# Redesigning a nanobody against ribosomal protein bL21

The nanobody covered a surface of bacterial large ribosomal subunit protein bL21 built mostly from β-strands. This surface offered a hydrophobic patch, acidic residues beside it, and a strand available for backbone hydrogen bonds.

Target sequence: MFAIIETGGKQYRVEEGLELKVDLLKIEAGEKLDIDSVLLVDKDGDTKIGAPFIEGAKVECEVLGHSRGKKVVVFHKLPKKDARKTQGHRQDYTSIKVKSITA

Starting nanobody: DVQLVESGGGLVQPGGSLRLSCAASGFSDDSLYEGWFRQAPGKEREFIGAINLRRGSPFYAISEKGRFTISRDNSKNTLYLQMNSLRPEDTAVYYCAKNDPVDEENNEWYFYWGQGTLVTVSS

Here is the predicted structure of the unmutated complex.
């Protein structure tokens, strides 16, 4: 059983018990996060697909914490003098654990 | 560059038939679902049906009345919607959609939508 959800402008494939990183959310560790932007739920071949969201569907999560992503060095094709974009690019993430998928 | 291009829409008389096509390109081999939706004027978009690409069998919305059949030509990477016994209430823009993994390491999977093809059922 899995779902496709949307949060933070990105879409994710999730299943119960999965821990994943999503783009940073302003929710404290230990708090509940309910995601009702559910595009698809597959229950052992019994599939529901939303247009774009399935009404009444919900993915319940627990916020595990926040983290800063690894440093990413990016080489640009543009003028070399813009070296500050090659020093590092950090993205902040929220780790969540999927507790249940309701459709 | 993923791309979905619908075709086959047009004007058809009540009781007539029409086959819509959706050509897909640029998608990975790991896509799971490909399907059809429609949006009638002034109404919300509704799901018609889809095919599970690993199982190869189509499935349809509970409200579907059995006049529509979904099939796929894998050699052409093209999804079809055969519509029979068409009625004026079938007038809508018909969209195909396909999901695809974008970043499996980060669990990112996206639904992509075509631009739509207009079907008008009128005398």
């Amino acid at each position: 059983m899995f779902a496709i959800i949307e949060t933070g402008g990105k879409q994710y494939r999730v299943e119960e018990g999965l821990e994943l990183k999503v783009d940073l959310l302003k929710i404290e560790a230990g708090e509940k996060l309910d995601i009702d932007s559910v595009l698809l739920v597959d229950k052992d071949g019994d599939t529901k697909i939303g247009a774009p969201f399935i009404e009444g569907a919900k993915v319940e999560c627990e916020v595990l914490g926040h983290s800063r992503g690894k440093k990413v060095v990016v080489f640009h094709k543009l003028p070399k003098k813009d070296a500050r974009k090659t020093q590092g690019h950090r993205q902040d993430y929220t780790s969540i654990k999927v507790k249940s998928i309701t459709a | 560059d993923v791309q979905l291009v619908e075709s086959g829409g047009g004007l058809v008389q009540p009781g007539g038939s029409l086959r819509l096509s959706c050509a897909a390109s640029g998608f990975s081999d790991d896509s799971l679902y490909e399907g059809w939706f429609r949006q009638a004027p002034g109404k919300e978009r509704e799901f018609i049906g889809a095919i599970n690409l690993r199982r190869g069998s189509p499935f349809y919305a509970i409200s579907e009345k059995g006049r529509f059949t979904i099939s796929r030509d894998n050699s052409k990477n093209t999804l079809y919607l055969q519509m029979n016994s068409l009625r004026p209430e079938d007038t809508a823009v018909y969209y195909c959609a396909k999901n695809d993994p974008v970043d499996e390491e980060n669990n990112e999977w996206y639904f992509y939508w075509g631009q739509g093809t207009l079907v008008t059922v009128s005398s």

Every structure and effect reported here came from a model's prediction of the interface, not from measurement. Each design changed the parent, the best nanobody up to that point. Numbering is sequential along each chain and follows no antibody scheme.

## 1. Phe111 to Tyr

Changing Phe111 to Tyr in CDR3 gave a design predicted to bind much more weakly. The phenylalanine had rested against target Ile4 and Leu40, with a backbone hydrogen bond to Gln11. The variant could not be placed reliably, perhaps because a hydroxyl is costly to bury among hydrophobic side chains.

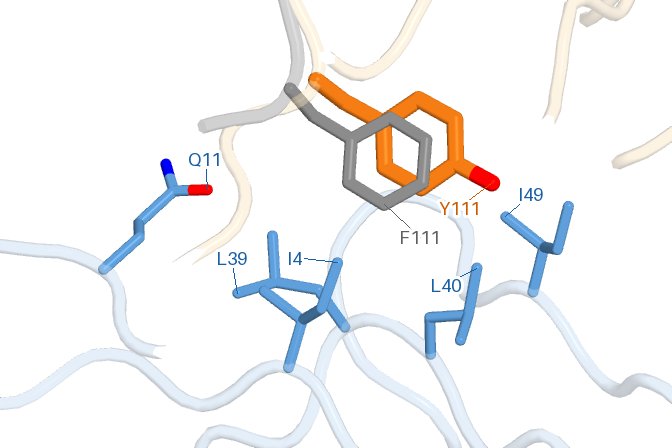
Phe111 to Tyr, overlaid on the parent's pose, with the old side chain gray, the new one orange, and target Ile4, Gln11 and Leu40 blue. In every panel, a dashed line is a polar contact in that particular model; the description keeps to bonds found in a majority of the models.

## 2. Asn106 to Thr and Tyr110 to Met

With Asn106 to Thr and Tyr110 to Met in CDR3, predicted binding was far weaker. Asn106 had only grazed target Tyr12, while Tyr110 had lain against target Lys10 and Gln11. No dependable complex emerged, and the two effects could not be separated.

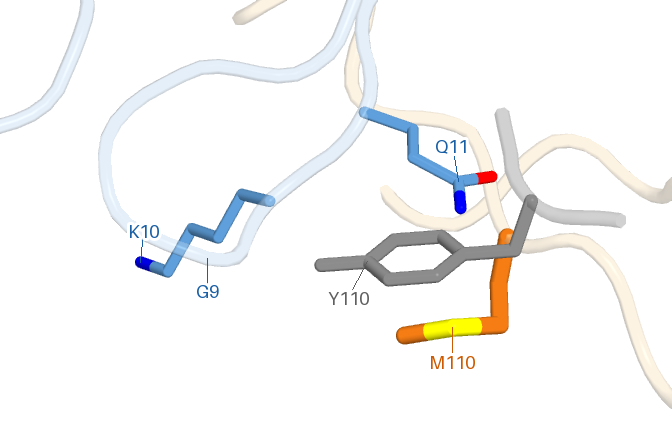
Tyr110 to Met beside target Gly9, Lys10 and Gln11.

## 3. Phe59 to Gln

The CDR2 change Phe59 to Gln weakened predicted binding. The ring had covered target Thr47 and Ile49. Glutamine still met Thr47 and hydrogen bonded to its backbone, but lost Ile49. The new polar bond apparently did not repay the lost hydrophobic contact.

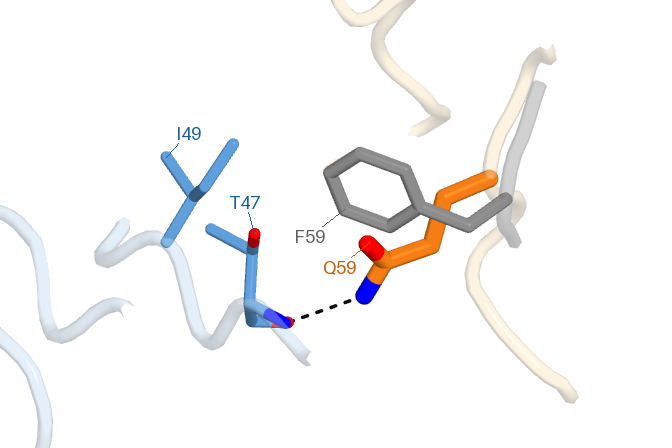
Phe59 to Gln beside target Thr47 and Ile49.

## 4. Arg55 to Glu

A design carrying Arg55 to Glu in CDR2 was predicted to bind much more weakly. Arginine had made only light contact with target Asp44 and Gly45, and the variant's placement was uncertain. A negative charge near this acidic stretch probably introduced repulsion.

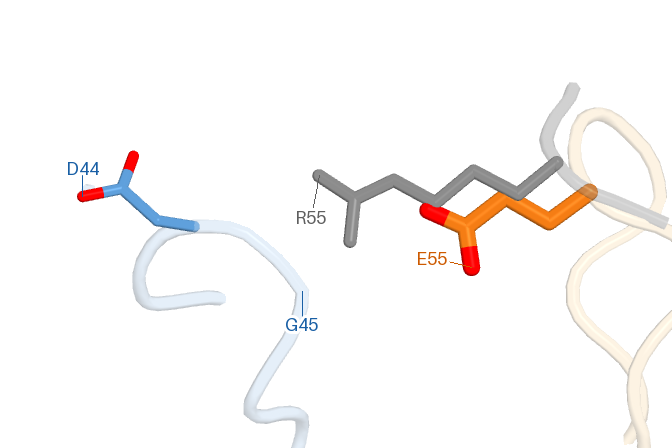
Arg55 to Glu near target Asp44 and Gly45.

## 5. Asn107 to Trp and Glu108 to Ser

Together, Asn107 to Trp and Glu108 to Ser in CDR3 made predicted binding far weaker. Asn107 had paired its backbone with that of target Arg13 and contacted Leu20. Glu108 had formed a salt bridge with target Lys10 and leaned on Tyr12. The model found no convincing arrangement. Bulky tryptophan may have disturbed the pairing, but neither change was tested alone.

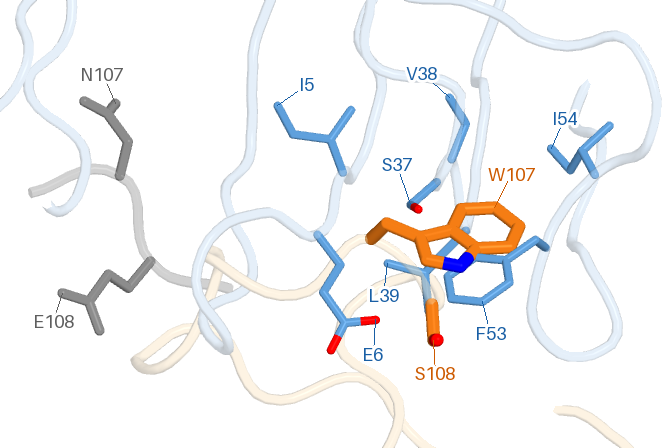
Asn107 to Trp and Glu108 to Ser, overlaid on the parent's pose, with target residues including Ile5, Glu6, Leu39 and Phe53.

## 6. Tyr33 to Met

After Tyr33 to Met in CDR1, the nanobody was predicted to bind much more weakly. Tyrosine had nestled against target Leu40, Thr47 and Ile49 while hydrogen bonding to Asp42 and Thr47. Methionine has neither the ring nor the hydroxyl, which may explain why no reliable complex was found.

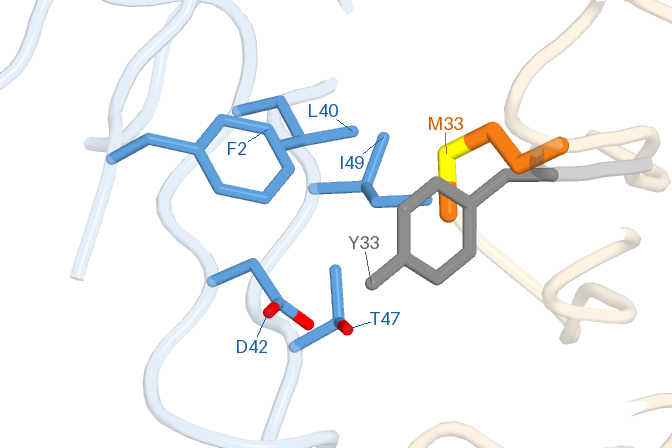
Tyr33 to Met among target Leu40, Asp42, Thr47 and Ile49.

## 7. Ser28 to Thr and Asn106 to Tyr

With Ser28 to Thr in CDR1 and Asn106 to Tyr in CDR3, the design was predicted to bind more tightly and became the parent. Binder position 28 had no lasting target contact before or after. Where Asn106 had brushed target Tyr12, the larger tyrosine settled against target Lys21 and Tyr93. Binder Arg55 also gained a salt bridge with target Asp42. The new ring seemed the likelier contributor, although it was not isolated.

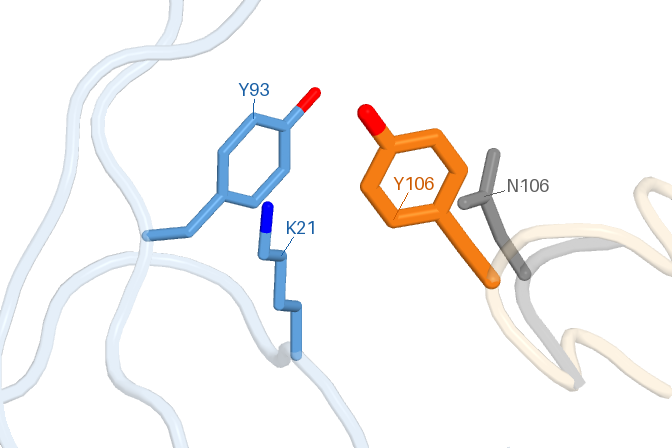
Asn106 to Tyr beside target Lys21 and Tyr93.

## 8. Glu108 to Gln and Tyr110 to Lys

The CDR3 pair Glu108 to Gln and Tyr110 to Lys tightened predicted binding, and both were carried forward. Gln108 stayed against target Tyr12 but gave up the salt bridge to Lys10. Of the tyrosine's contacts with target Lys10 and Gln11, Lys110 kept only a light touch on Gln11. Binder Asn107 and Phe111 also lost their packing against target Leu20 and Leu40, respectively. These contacts did not explain the gain.

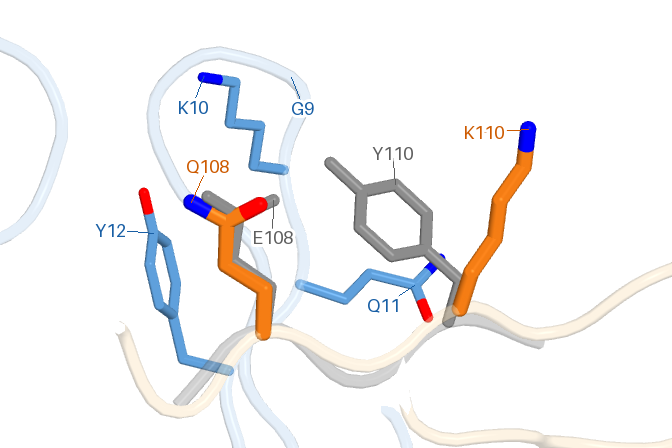
Glu108 to Gln and Tyr110 to Lys along target Gly9 through Tyr12.

## 9. Trp109 to Asp and Phe111 to Val

Changing Trp109 to Asp and Phe111 to Val in CDR3 left a design predicted to bind far more weakly. Both aromatic residues had made backbone hydrogen bonds with target Gln11, and Phe111 had contacted target Leu39. The variant had no trustworthy placement. The large rings may have helped hold this backbone against the target strand.

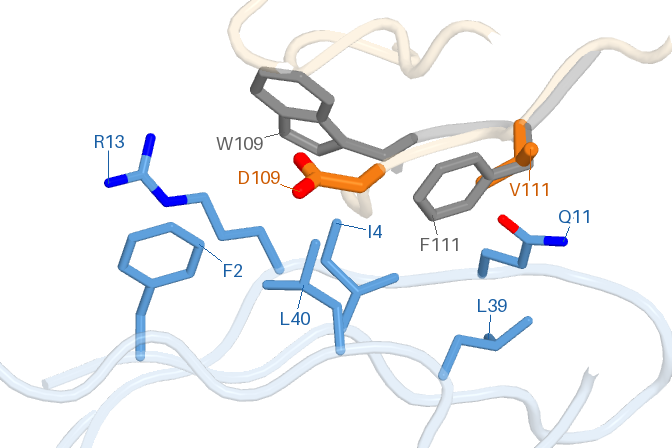
Trp109 to Asp and Phe111 to Val, overlaid on the parent's pose, with target Ile4, Gln11, Arg13 and Leu39.

## 10. Tyr33 to Phe and Lys110 to Ser

Combining Tyr33 to Phe in CDR1 with Lys110 to Ser in CDR3 weakened predicted binding. Phe33 kept the ring contacts with target Leu40, Thr47 and Ile49 but lost the hydrogen bonds to Asp42 and Thr47. Ser110, like lysine, only skimmed target Gln11, so the missing tyrosine hydroxyl was the more plausible cause.

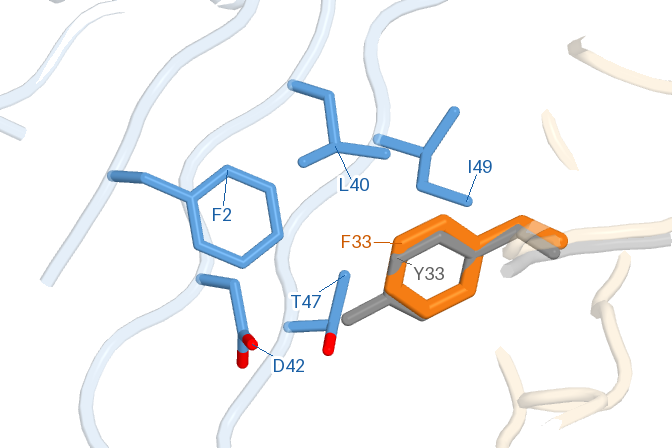
Tyr33 to Phe among target Leu40, Asp42, Thr47 and Ile49.

## 11. Leu32 to His and Tyr33 to Asp

A design with Leu32 to His and Tyr33 to Asp in CDR1 was predicted to bind much more weakly. Leu32 had rested on target Phe2, and Tyr33 had linked the hydrophobic patch to target Asp42. The complex could not be modelled with confidence. Both replacements were more polar, and aspartate may also have repelled Asp42.

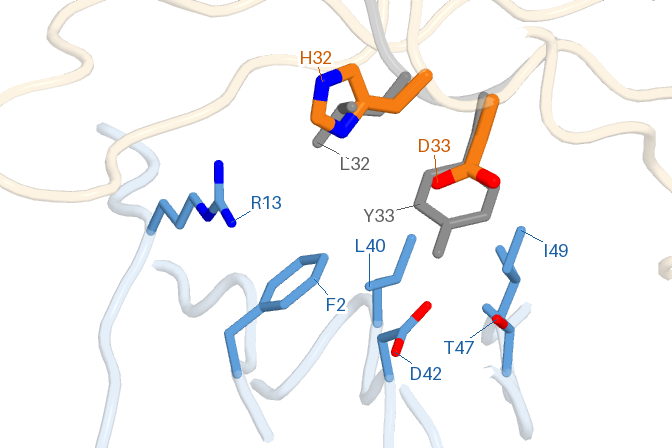
Leu32 to His and Tyr33 to Asp, overlaid on the parent's pose, with target Phe2, Leu40, Asp42 and Thr47.

## 12. Tyr33 to Phe and Gln108 to Lys

When Tyr33 to Phe was paired with Gln108 to Lys in CDR3, the nanobody was predicted to bind more weakly. Phe33 again preserved the packing without the hydrogen bonds. Lys108 remained against target Tyr12 but brought a positive charge close to target Lys10. Either effect could have contributed.

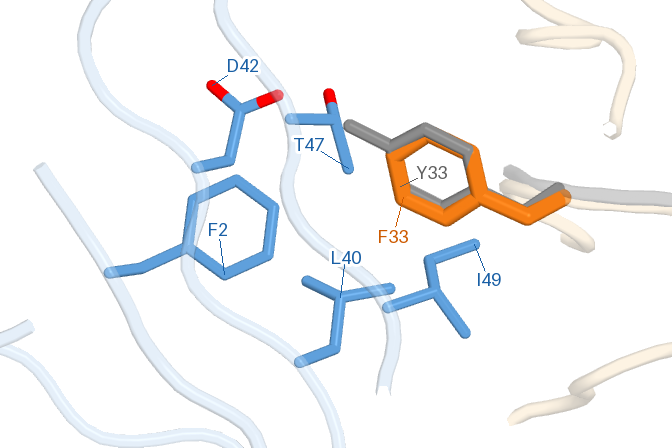
Tyr33 to Phe with target Phe2, Leu40, Asp42, Thr47 and Ile49.

## 13. Leu32 to Phe and Tyr106 to His

Leu32 to Phe in CDR1 and Tyr106 to His in CDR3 together made predicted binding far weaker. Phe32 kept target Phe2 and reached Arg13, and binder Phe111 regained target Ile4. His106, however, only brushed target Tyr12, Lys21 and Tyr93. Losing the tyrosine's close fit against the latter two may have outweighed the gains, though Phe32 could also have been unfavorable.

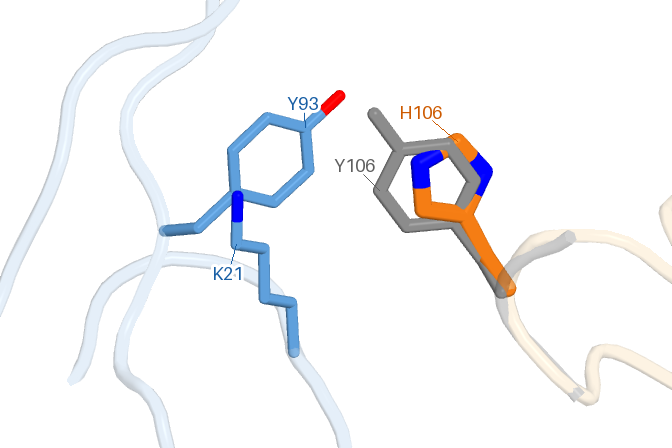
Tyr106 to His beside target Lys21 and Tyr93.

## 14. Asn107 to Asp

With Asn107 to Asp in CDR3, the design was predicted to bind much more weakly. Asparagine had shared a backbone hydrogen bond with target Arg13, which aspartate could in principle also make. Yet the variant could not be positioned reliably, and the contacts did not show why.

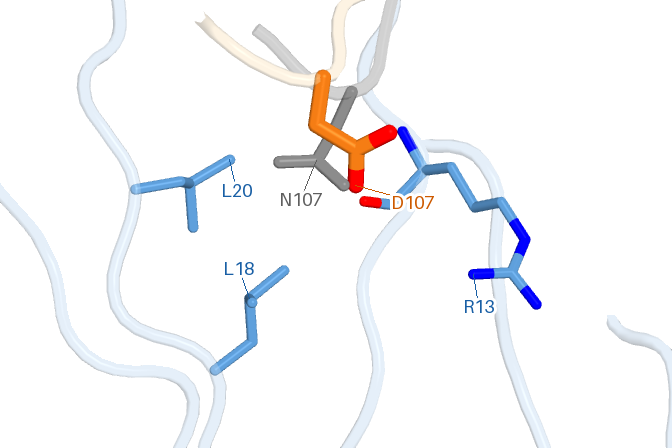
Asn107 to Asp near target Arg13, Leu18 and Leu20.

## 15. Asn99 to Leu

Changing Asn99 to Leu in CDR3 gave a design predicted to bind more tightly, which became the parent. Asparagine had scarcely reached target Ile4, whereas leucine fitted against it. Binder Trp109 also gained target Ile4 and binder Phe111 regained target Leu40, while binder Tyr33 lost target Ile49. A nonpolar side chain of similar size probably suited this hydrophobic spot better than an amide.

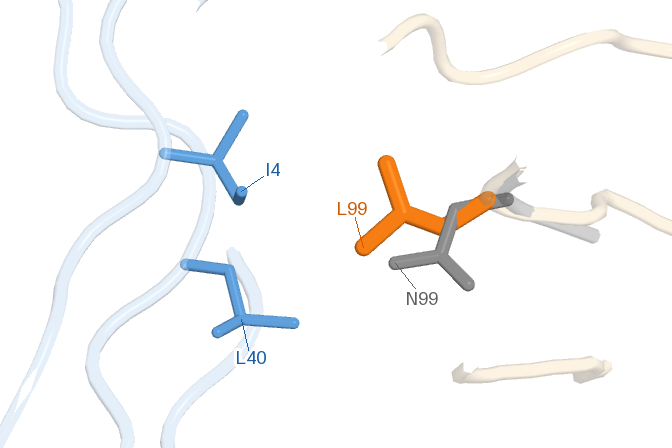
Asn99 to Leu beside target Ile4 and Leu40.

## 16. Phe59 to Tyr

The CDR2 change Phe59 to Tyr led to weaker predicted binding. Both rings lay against target Thr47 and Ile49, so the contacts offered no explanation. As with glutamine, added polarity may have been unfavorable here.

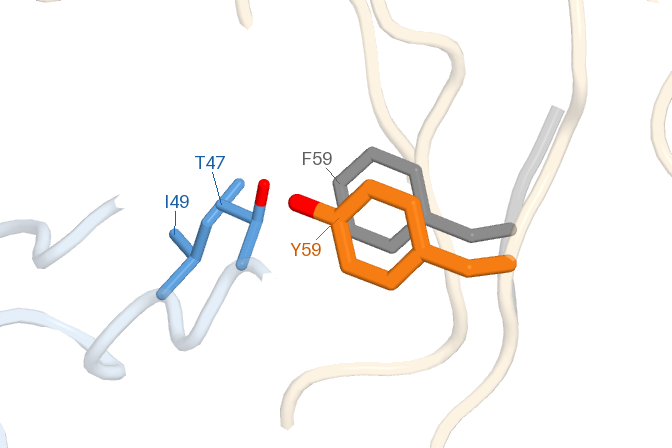
Phe59 to Tyr beside target Thr47 and Ile49.

## The resulting nanobody

Design 15 was the best overall and was predicted to bind much more tightly than the starting nanobody, with a confidently modelled interface. It carried Ser28 to Thr, Asn99 to Leu, Asn106 to Tyr, Glu108 to Gln and Tyr110 to Lys.

Final sequence: DVQLVESGGGLVQPGGSLRLSCAASGFTDDSLYEGWFRQAPGKEREFIGAINLRRGSPFYAISEKGRFTISRDNSKNTLYLQMNSLRPEDTAVYYCAKLDPVDEEYNQWKFYWGQGTLVTVSS

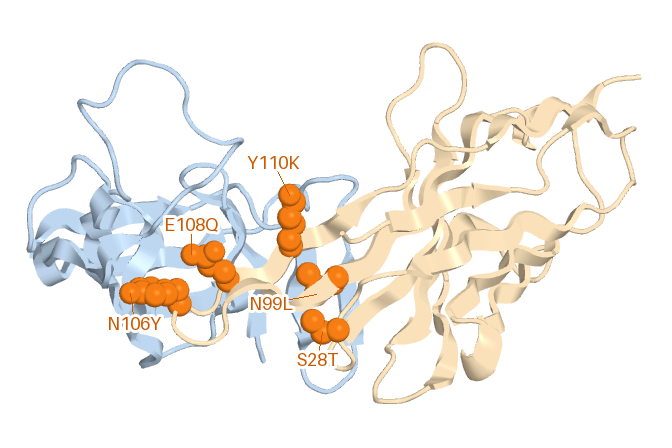
The final complex, with the target pale blue, the binder pale orange, and side chains that differ from the start as orange spheres.

## What bL21 wanted from a binder

The predictions favored nonpolar cover for the hydrophobic patch. Binder Leu99 and Trp109 met target Ile4, Phe111 met target Leu39 and Leu40, Phe59 met target Thr47 and Ile49, and Leu32 met target Phe2. The binder's framework residues Phe37, Arg45 and Phe47, never varied, covered target Ile49 and Ala51.

They also favored CDR3 backbone pairing with target Gln11 and Arg13, with asparagine at binder position 107, tyrosine at 106 against target Lys21 and Tyr93, and, more tentatively, neutral glutamine at 108. Target Asp42 was best served by the binder's positive Arg55 and by Tyr33, which supplied both a ring and a hydroxyl. Binder Glu105 added an untested salt bridge with target Lys70.

The predictions argued against hydroxyls on the binder's rings at 59 and 111, acidic residues at 55 and 107, and giving up the aromatic side chains at 33 and 59. Designs that replaced Tyr106 or Trp109 also fared poorly, although that evidence came only from paired changes.